The surface this binder covers on the twitching motility protein PilT, from Peptostreptococcaceae, centres on one helix. Its exposed face carries glycines and serines between aromatic side chains, with charged residues around the edges. Every structure and every statement about binding here comes from prediction, and nothing has been measured.

Target sequence: MVKLLIGEAGSGKTKAMIQMANESIELVKGELVYIESSSKHMHQLHRDIRFISTQDFNLDTFSSIYGFICGLVSENYDIEKIFIDGLDKIINPLSADLISFIDGIDKLSDKHEFEIIISASIYDQAVLEKVQKYSHNYEKVSL

Starting binder, a 64-residue minibinder: MTRVEAILEFLAENGNKKQLEGFLAGFLARFKRYNPEEEDIEIDEAALKAAAYAIYAFIRKKEQ

The two are predicted to dock like this:
């Protein structure tokens, strides 16, 4: 299952993502992974959450992130949730290829029984409209 | 069939170079936190070789 947390820059998406990750520690028996473009927020996460910076692995395309998730879960059956914070900061700019990426991740996560929560700011209105129509799991973060 | 075998089979048939590079990085990511007392442990050459051998062994097993 994939869930999307979409909102403007400064709308509180990162705070919400960190809060969801820290709260999930109480709910899951397996591992939690938190992915972002820097290590800026690592100290706000519960120590049992595995933190990954995309800069350490040169991950900056839809294809590289998809492959990375594949590799991450291939040997670790205990991963139950993966948080990707700020996909627009990892892949800049977010193109319409976002839709096929989300579909691929959704199929991967369903097959291997894990959840992915992705936060992003989407500035291209045409891309945003496609995302809104695609996802029944779309969640807009506003004030 | 194991999860790693299913994923590699899919990527071998449908994947592109960037996805395979990402796969290696994700497969090796477990070594980044192998020593939590270190502030930052980068993936080293030995870890990359271990991942390469695992993928090579899978490919040869599939060819049998």
């Amino acid at each position: 299952m994939v869930k999307l947390l979409i909102g403007e820059a400064g709308s509180g998406k990162t705070k919400a993502m960190i809060q969801m990750a820290n709260e999930s520690i109480e709910l899951v028996k397996g591992e939690l992974v938190y992915i972002e473009s820097s290590s800026k927020h690592m100290h706000q996460l519960h120590r049992d959450i595995r933190f990954i910076s995309t800069q350490d692995f040169n991950l900056d395309t839809f294809s590289s992130i998809y492959g990375f998730i594949c590799g991450l879960v291939s040997e670790n059956y205990d991963i139950e949730k993966i948080f990707i914070d700020g996909l627009d900061k990892i892949i800049n700019p977010l193109s319409a290829d976002l839709i096929s990426f989300i579909d691929g991740i959704d199929k991967l996560s369903d097959k291997h029984e894990f959840e992915i929560i992705i936060s992003a700011s989407i500035y291209d209105q045409a891309v945003l409209e496609k995302v809104q129509k695609y996802s029944h799991n779309y969640e807009k973060v506003s004030l | 069939m194991t999860r790693v075998e299913a994923i590699l089979e899919f990527l071998a048939e449908n994947g592109n170079k960037k996805q395979l590079e990402g796969f290696l990085a994700g497969f090796l990511a477990r070594f980044k936190r192998y020593n939590p007392e270190e502030e930052d442990i980068e993936i080293d050459e030995a870890a990359l070789k271990a991942a390469a051998y695992a993928i090579y062994a899978f490919i040869r097993k599939k060819e049998q």

Names such as F68 denote target residues, while binder residues go by position. The binder's second helix lies along the target from S63 to E75, and its first helix reaches S74, Y77 and H112. Each mutant is built on the current lead and compared with it, beginning with the starting binder.

What happens with Q to Y at position 19, F to L at position 23 and R to M at position 30? The glutamine rests on S63 and Y66, the phenylalanine covers C70, G71 and S74, and the arginine forms a salt bridge with E75. Predicted affinity falls sharply, and the mutant has no reliable placement on the target. With so much of the contact helix altered, no single replacement can take the blame.

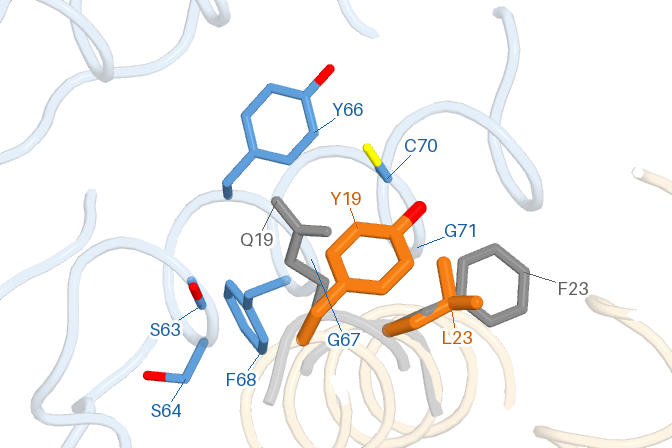
Positions 23 (F to L) and 19 (Q to Y) near Y66, C70 and G71, with old side chains gray, new ones orange and target residues blue. These views use one predicted model apiece and draw its polar contacts as dashes; the text follows the consensus of the predictions, so the two can differ.

How about G to Q at position 26 with I to M at position 43? The glycine grazes F68, G71 and L72, while the isoleucine makes no lasting contact. The predicted loss is large, and the binding mode becomes uncertain. Glycine lets helices approach closely, so a glutamine here may hold them apart.

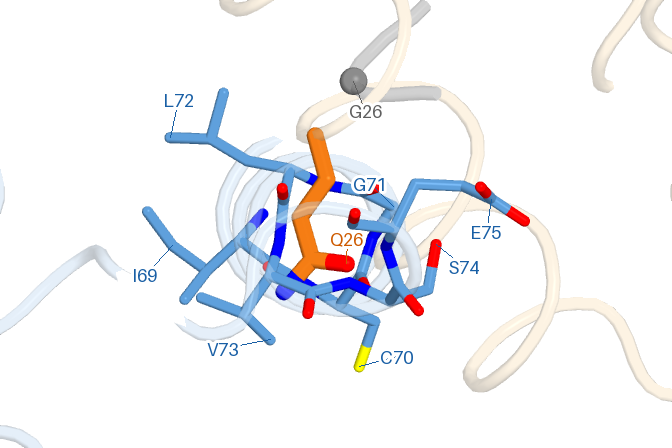
G to Q at position 26, overlaid on the earlier pose near G71 and L72.

Can the binder take L to D at position 11 and A to V at position 29? The leucine brushes Y66 and C70, and the alanine sits against F57 and F68. The pair is predicted to destabilize the complex severely, leaving no dependable pose. Aspartate may be costly in a nonpolar spot, or branched valine may fit poorly against the rings.

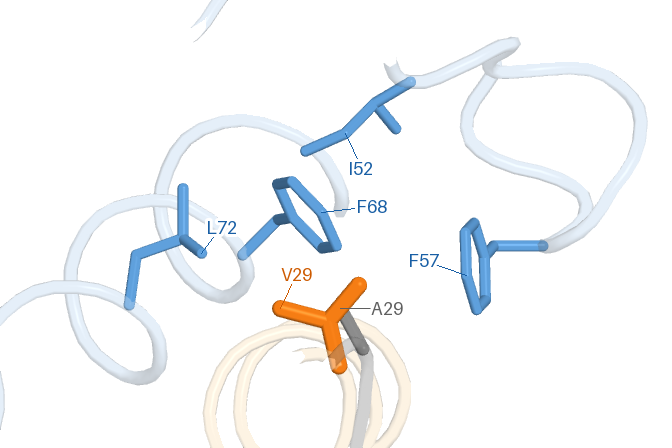
A to V at position 29, beside F57 and F68.

What follows from G to F at position 22 and F to Y at position 23? Both original residues make backbone hydrogen bonds to the target, the glycine with F68 and the phenylalanine with G67. This mutant comes out far behind in the prediction, without a settled position. Backbones this close probably leave no space for a ring at position 22, though the added hydroxyl next door could also interfere.

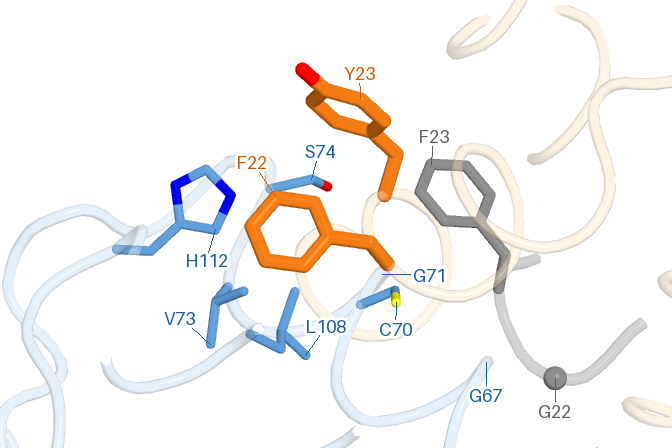
F to Y at position 23 and G to F at position 22, overlaid on the earlier pose near G67, C70 and G71.

Where do Q to E at position 19, F to H at position 27 and R to M at position 30 lead? The glutamine touches S63 and Y66, the phenylalanine lies on G71 and E75, and the arginine pairs with E75. Predicted affinity falls. Glutamate keeps the glutamine's contacts, histidine hydrogen-bonds to E75 but leaves G71, and methionine touches R50, L72, E75 and N76. These contacts apparently do not repay the lost salt bridge and cover over G71.

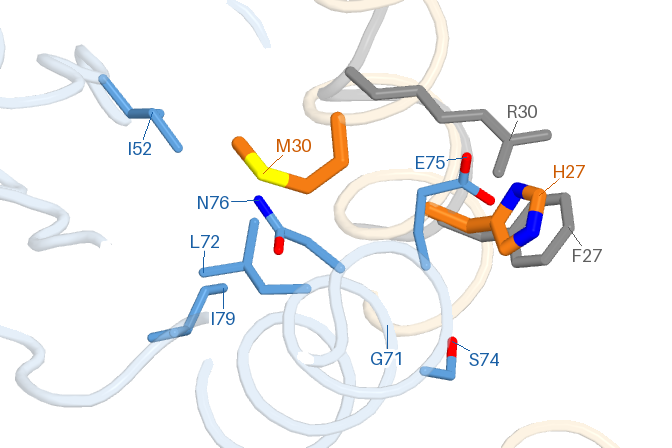
R to M at position 30 and F to H at position 27, near G71, L72 and E75.

What about I to N at position 7, L to I at position 11 and F to V at position 31? The isoleucine contacts C70, S74 and H112, the leucine skims Y66 and C70, and the phenylalanine has no regular partner on the target. The result is a predicted gain, and this mutant becomes the current lead. Asparagine stays against C70 and adds hydrogen bonds to S74 and H112, while the other new residues contribute little contact. Satisfying those polar side chains is a plausible reason, though it is not tested alone.

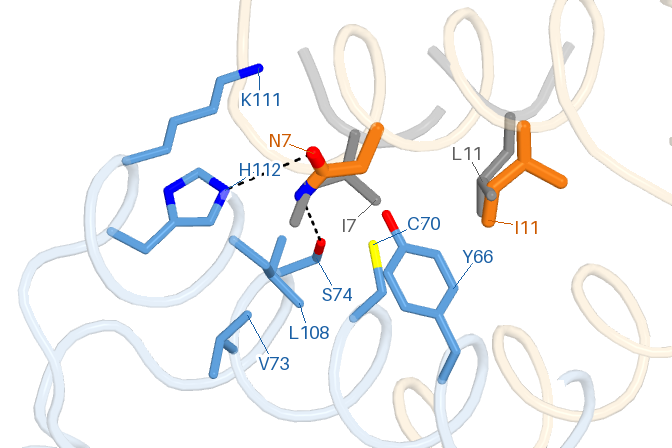
I to N at position 7 and L to I at position 11, near C70, S74 and H112.

How do V to F at position 4 and K to E at position 18 fare? In the current lead, the valine only brushes S74, and the lysine lightly touches T61, S63 and S64. Together they are predicted to stabilize the complex, and both are carried forward. Phenylalanine adds little contact, but glutamate settles against the lysine's neighbours and hydrogen-bonds to T61, which may outweigh the nearby negative charge of D60. Elsewhere, the arginine at position 30 trades its salt bridge with E75 for bridges with E31 and D78.

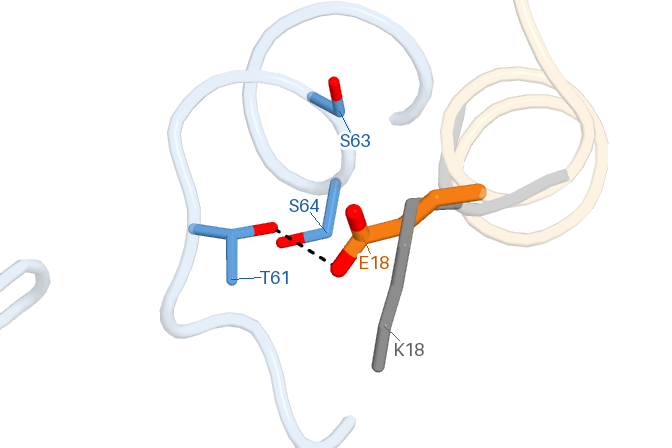
K to E at position 18, beside T61, S63 and S64.

What comes of E to P at position 18, F to H at position 27 and R to Q at position 30? The glutamate bonds to T61, the phenylalanine spans G71, S74 and E75, and the arginine bridges to E31 and D78. The mutant comes out behind in the prediction. Proline touches only S63 and histidine only E75, while glutamine hydrogen-bonds to R50 but cannot form salt bridges. Any of these lost interactions could explain the drop.

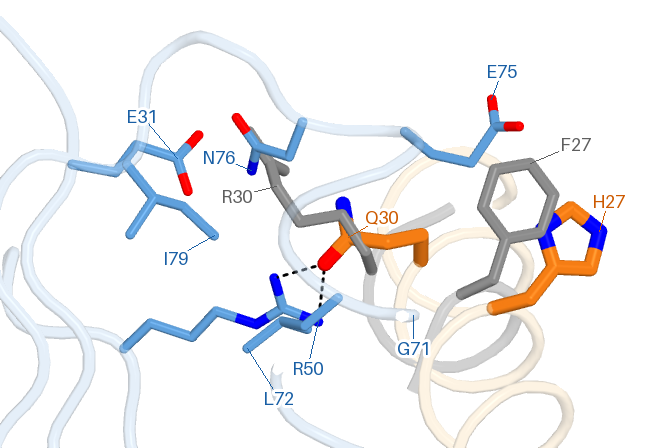
R to Q at position 30 and F to H at position 27, near E31, R50 and E75.

Suppose we make G to M at position 26, V to H at position 31 and Y to W at position 34? The glycine lies lightly against F68, G71 and L72, the valine grazes E75, and the tyrosine has no stable contact. There is a predicted loss. Methionine reaches F57 and F68, and the other two find no consistent partner. A flexible side chain can evidently fit at position 26, perhaps at some cost to close helix packing, but the contacts do not explain the loss.

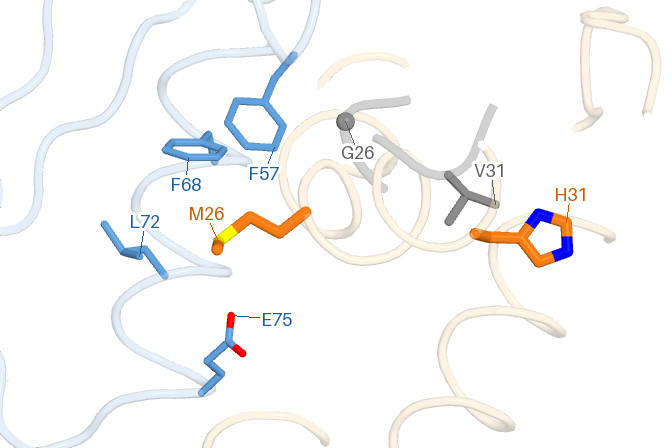
G to M at position 26 and V to H at position 31 near F57, F68 and E75, with the old binder overlaid on the new pose.

What do N to R at position 7 and G to A at position 22 do? The asparagine hydrogen-bonds to S74, K111 and H112, and the glycine meets the backbone of F68. Predicted affinity drops steeply, and no convincing pose remains. Arginine would bring positive charge near K111, and even a methyl group may crowd position 22.

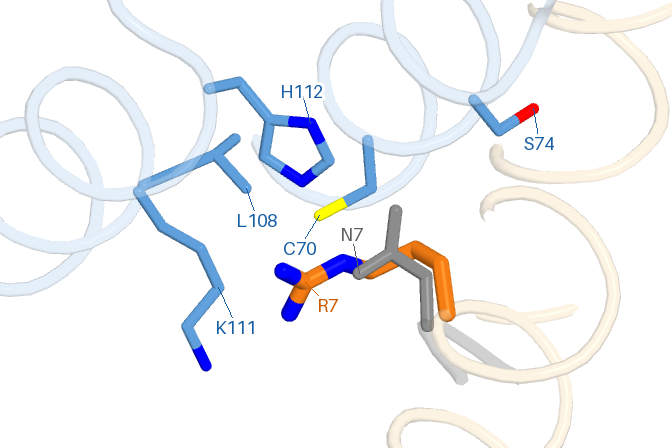
N to R at position 7, near S74, K111 and H112.

Where do R to V at position 3, E to P at position 18 and R to E at position 33 leave us? The first arginine hydrogen-bonds to H112 and the backbones of V73 and N76, the glutamate to T61, and the second arginine to the backbone of F51. They bring a large predicted loss. Valine touches only S74 and proline only S63, while the new glutamate pairs with R50 but sits near like-charged E31. Losing the hydrogen bonds at position 3 is a likely contributor.

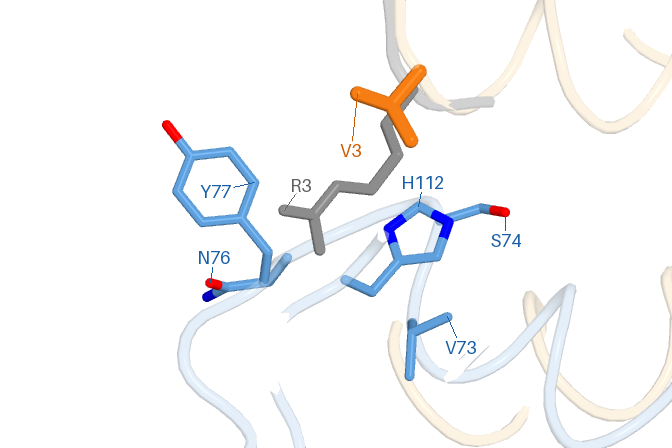
R to V at position 3, near V73, S74, Y77 and H112.

And R to A at position 3 with A to K at position 29? Besides its hydrogen bonds, the arginine lies against S74, Y77 and H112, and the alanine faces F57 and F68. The prediction puts this mutant far behind. The new alanine retains only S74, while lysine stretches across I52, F57, F68 and L72. Position 3 is again a suspect, although a charge among nonpolar residues may also cost something.

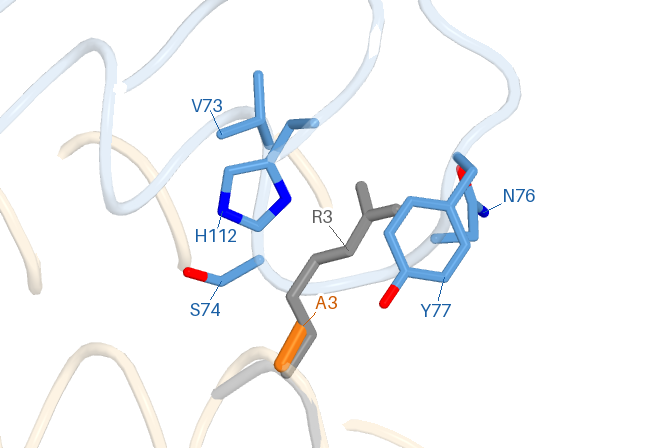
R to A at position 3, near V73, S74, Y77 and H112.

How does the complex respond to F to R at position 10 and Q to R at position 19? The phenylalanine just reaches Y66, and the glutamine sits on S63 and Y66. It is predicted to be strongly destabilized, with the binder's placement unresolved. Arginine may be too long for position 19, and removing the phenylalanine could loosen the binder's own packing.

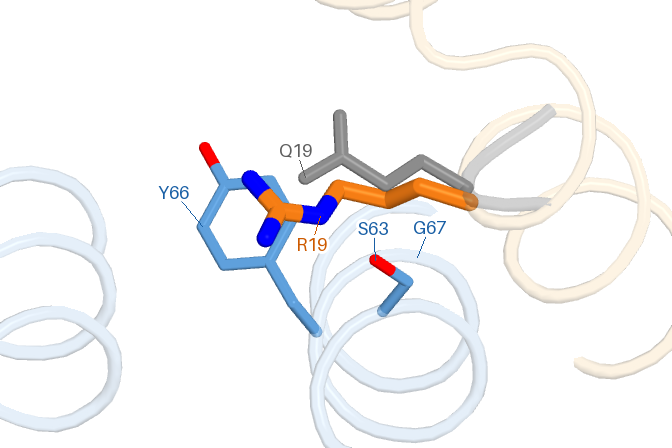
Q to R at position 19, overlaid on the earlier pose near S63, Y66 and G67.

What of G to T at position 22 and F to M at position 23? These residues bond to the backbones of F68 and G67, and the ring covers G67, C70, G71 and S74. Predicted affinity falls a long way, and the pose is no longer trustworthy. A flat ring probably suits this glycine-lined surface, and threonine probably crowds it, but their effects cannot be separated.

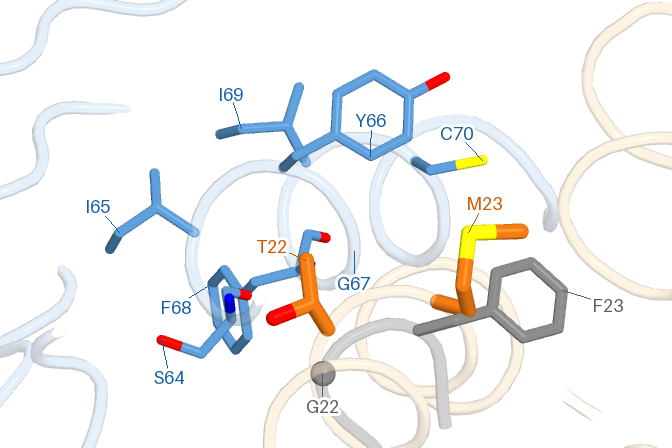
F to M at position 23 and G to T at position 22, overlaid on the earlier pose near G67, F68 and C70.

What if we make R to L at position 3 and G to W at position 26? The arginine bonds to V73, N76 and H112, and the glycine skims F68, G71 and L72. A heavy predicted loss follows, with no well-defined complex. Leucine cannot supply the arginine's side-chain hydrogen bonds, and tryptophan is probably too bulky for the gap between the helices.

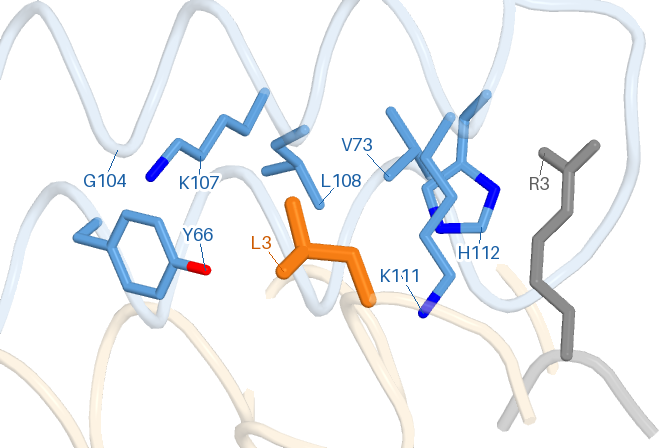
R to L at position 3, overlaid on the earlier pose near V73, K111 and H112.

How do Q to S at position 19, A to L at position 25 and Y to R at position 34 compare with the current lead? The glutamine contacts S63 and Y66, the alanine touches F68, and the tyrosine is not steadily engaged. They come out behind in the prediction, and the binder shifts. Serine loses Y66, leucine reaches F57 as well as F68, and arginine hydrogen-bonds to the backbones of M42, H43, L45 and H46. The new contacts may come at the expense of the original fit.

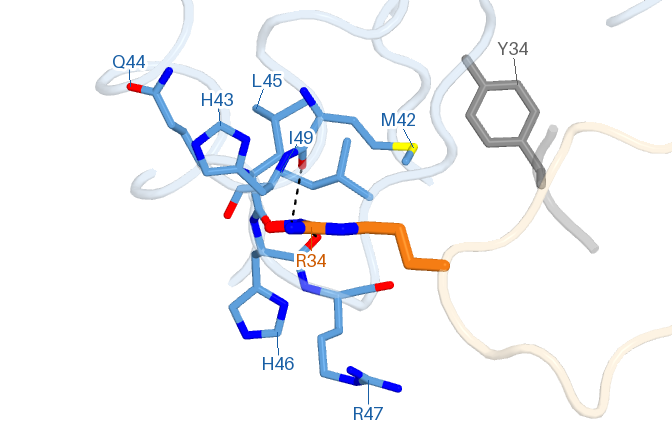
Y to R at position 34 near M42, H43, L45 and H46, with the old binder overlaid on the new pose.

What results from R to K at position 30, R to I at position 33 and Y to M at position 34? The arginines bridge to E31 and D78 and bond to the backbone of F51, respectively, while the tyrosine has no fixed partner. The set is predicted to destabilize the complex. Lysine forms salt bridges with E75 and D78, isoleucine lies against R50 and I52, and methionine touches E31. The lost links to E31 and F51 may matter, though the contacts give no clear answer.

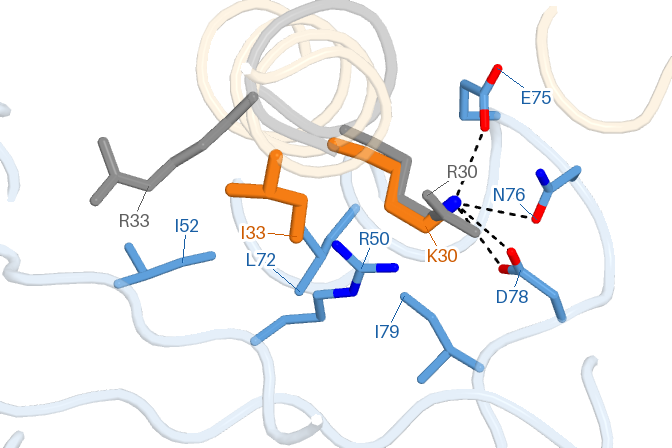
R to K at position 30 and R to I at position 33, near R50, I52, E75 and D78.

What happens with R to Q at position 33 and I to E at position 41? The arginine bonds to the backbone of F51, and the isoleucine makes no sustained target contact. Predicted affinity rises, and the mutant becomes the current lead. Glutamine keeps the F51 bond, adds one to R50 and rests on F57, while the glutamate stays unengaged. A neutral amide plausibly suits R50 better than another positive charge. Meanwhile, position 30 regains its salt bridge with E75 and loses the one with D78.

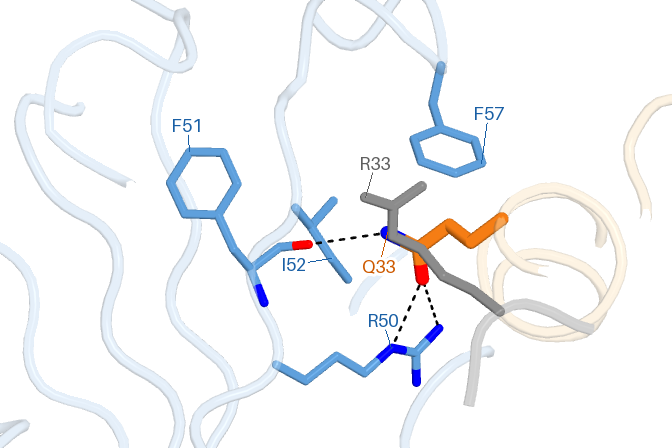
R to Q at position 33, beside R50, F51 and F57.

This mutant is the best design overall, far ahead of the start in the prediction and with a confidently modelled interface. It carries new residues at positions 4, 7, 11, 18, 31, 33 and 41.

Final sequence: MTRFEANLEFIAENGNKEQLEGFLAGFLARVKQYNPEEEDEEIDEAALKAAAYAIYAFIRKKEQ

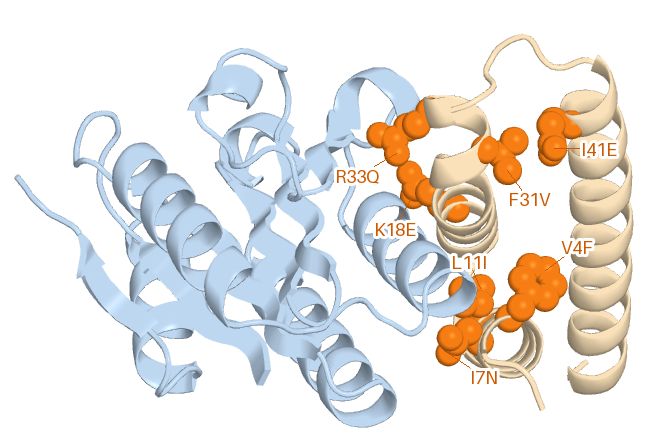
The final complex, with the target pale blue, the binder pale orange and side chains that differ from the start as orange spheres.

What does this target want from a binder? Since the replacements all come in groups, each preference is an inference. At the centre, the predictions favor a close fit between helices: glycine at positions 22 and 26, phenylalanine at 23 and 27 over the target's G71 and its neighbours, and alanine at 25 and 29 against F68.

Around that centre they favor polar partners. Arginine at position 3 reaches V73, Y77 and H112, and asparagine at 7 bonds to S74 and H112. Glutamate at 18 meets T61, glutamine at 19 rests on S63 and Y66, arginine at 30 pairs with E31 and E75, and glutamine at 33 bonds to R50 and F51. The predictions argue against adding bulk at the two glycines, swapping either central phenylalanine, putting tyrosine or arginine at position 19, or giving up the arginines at positions 3 and 30, even where a replacement offers new contacts.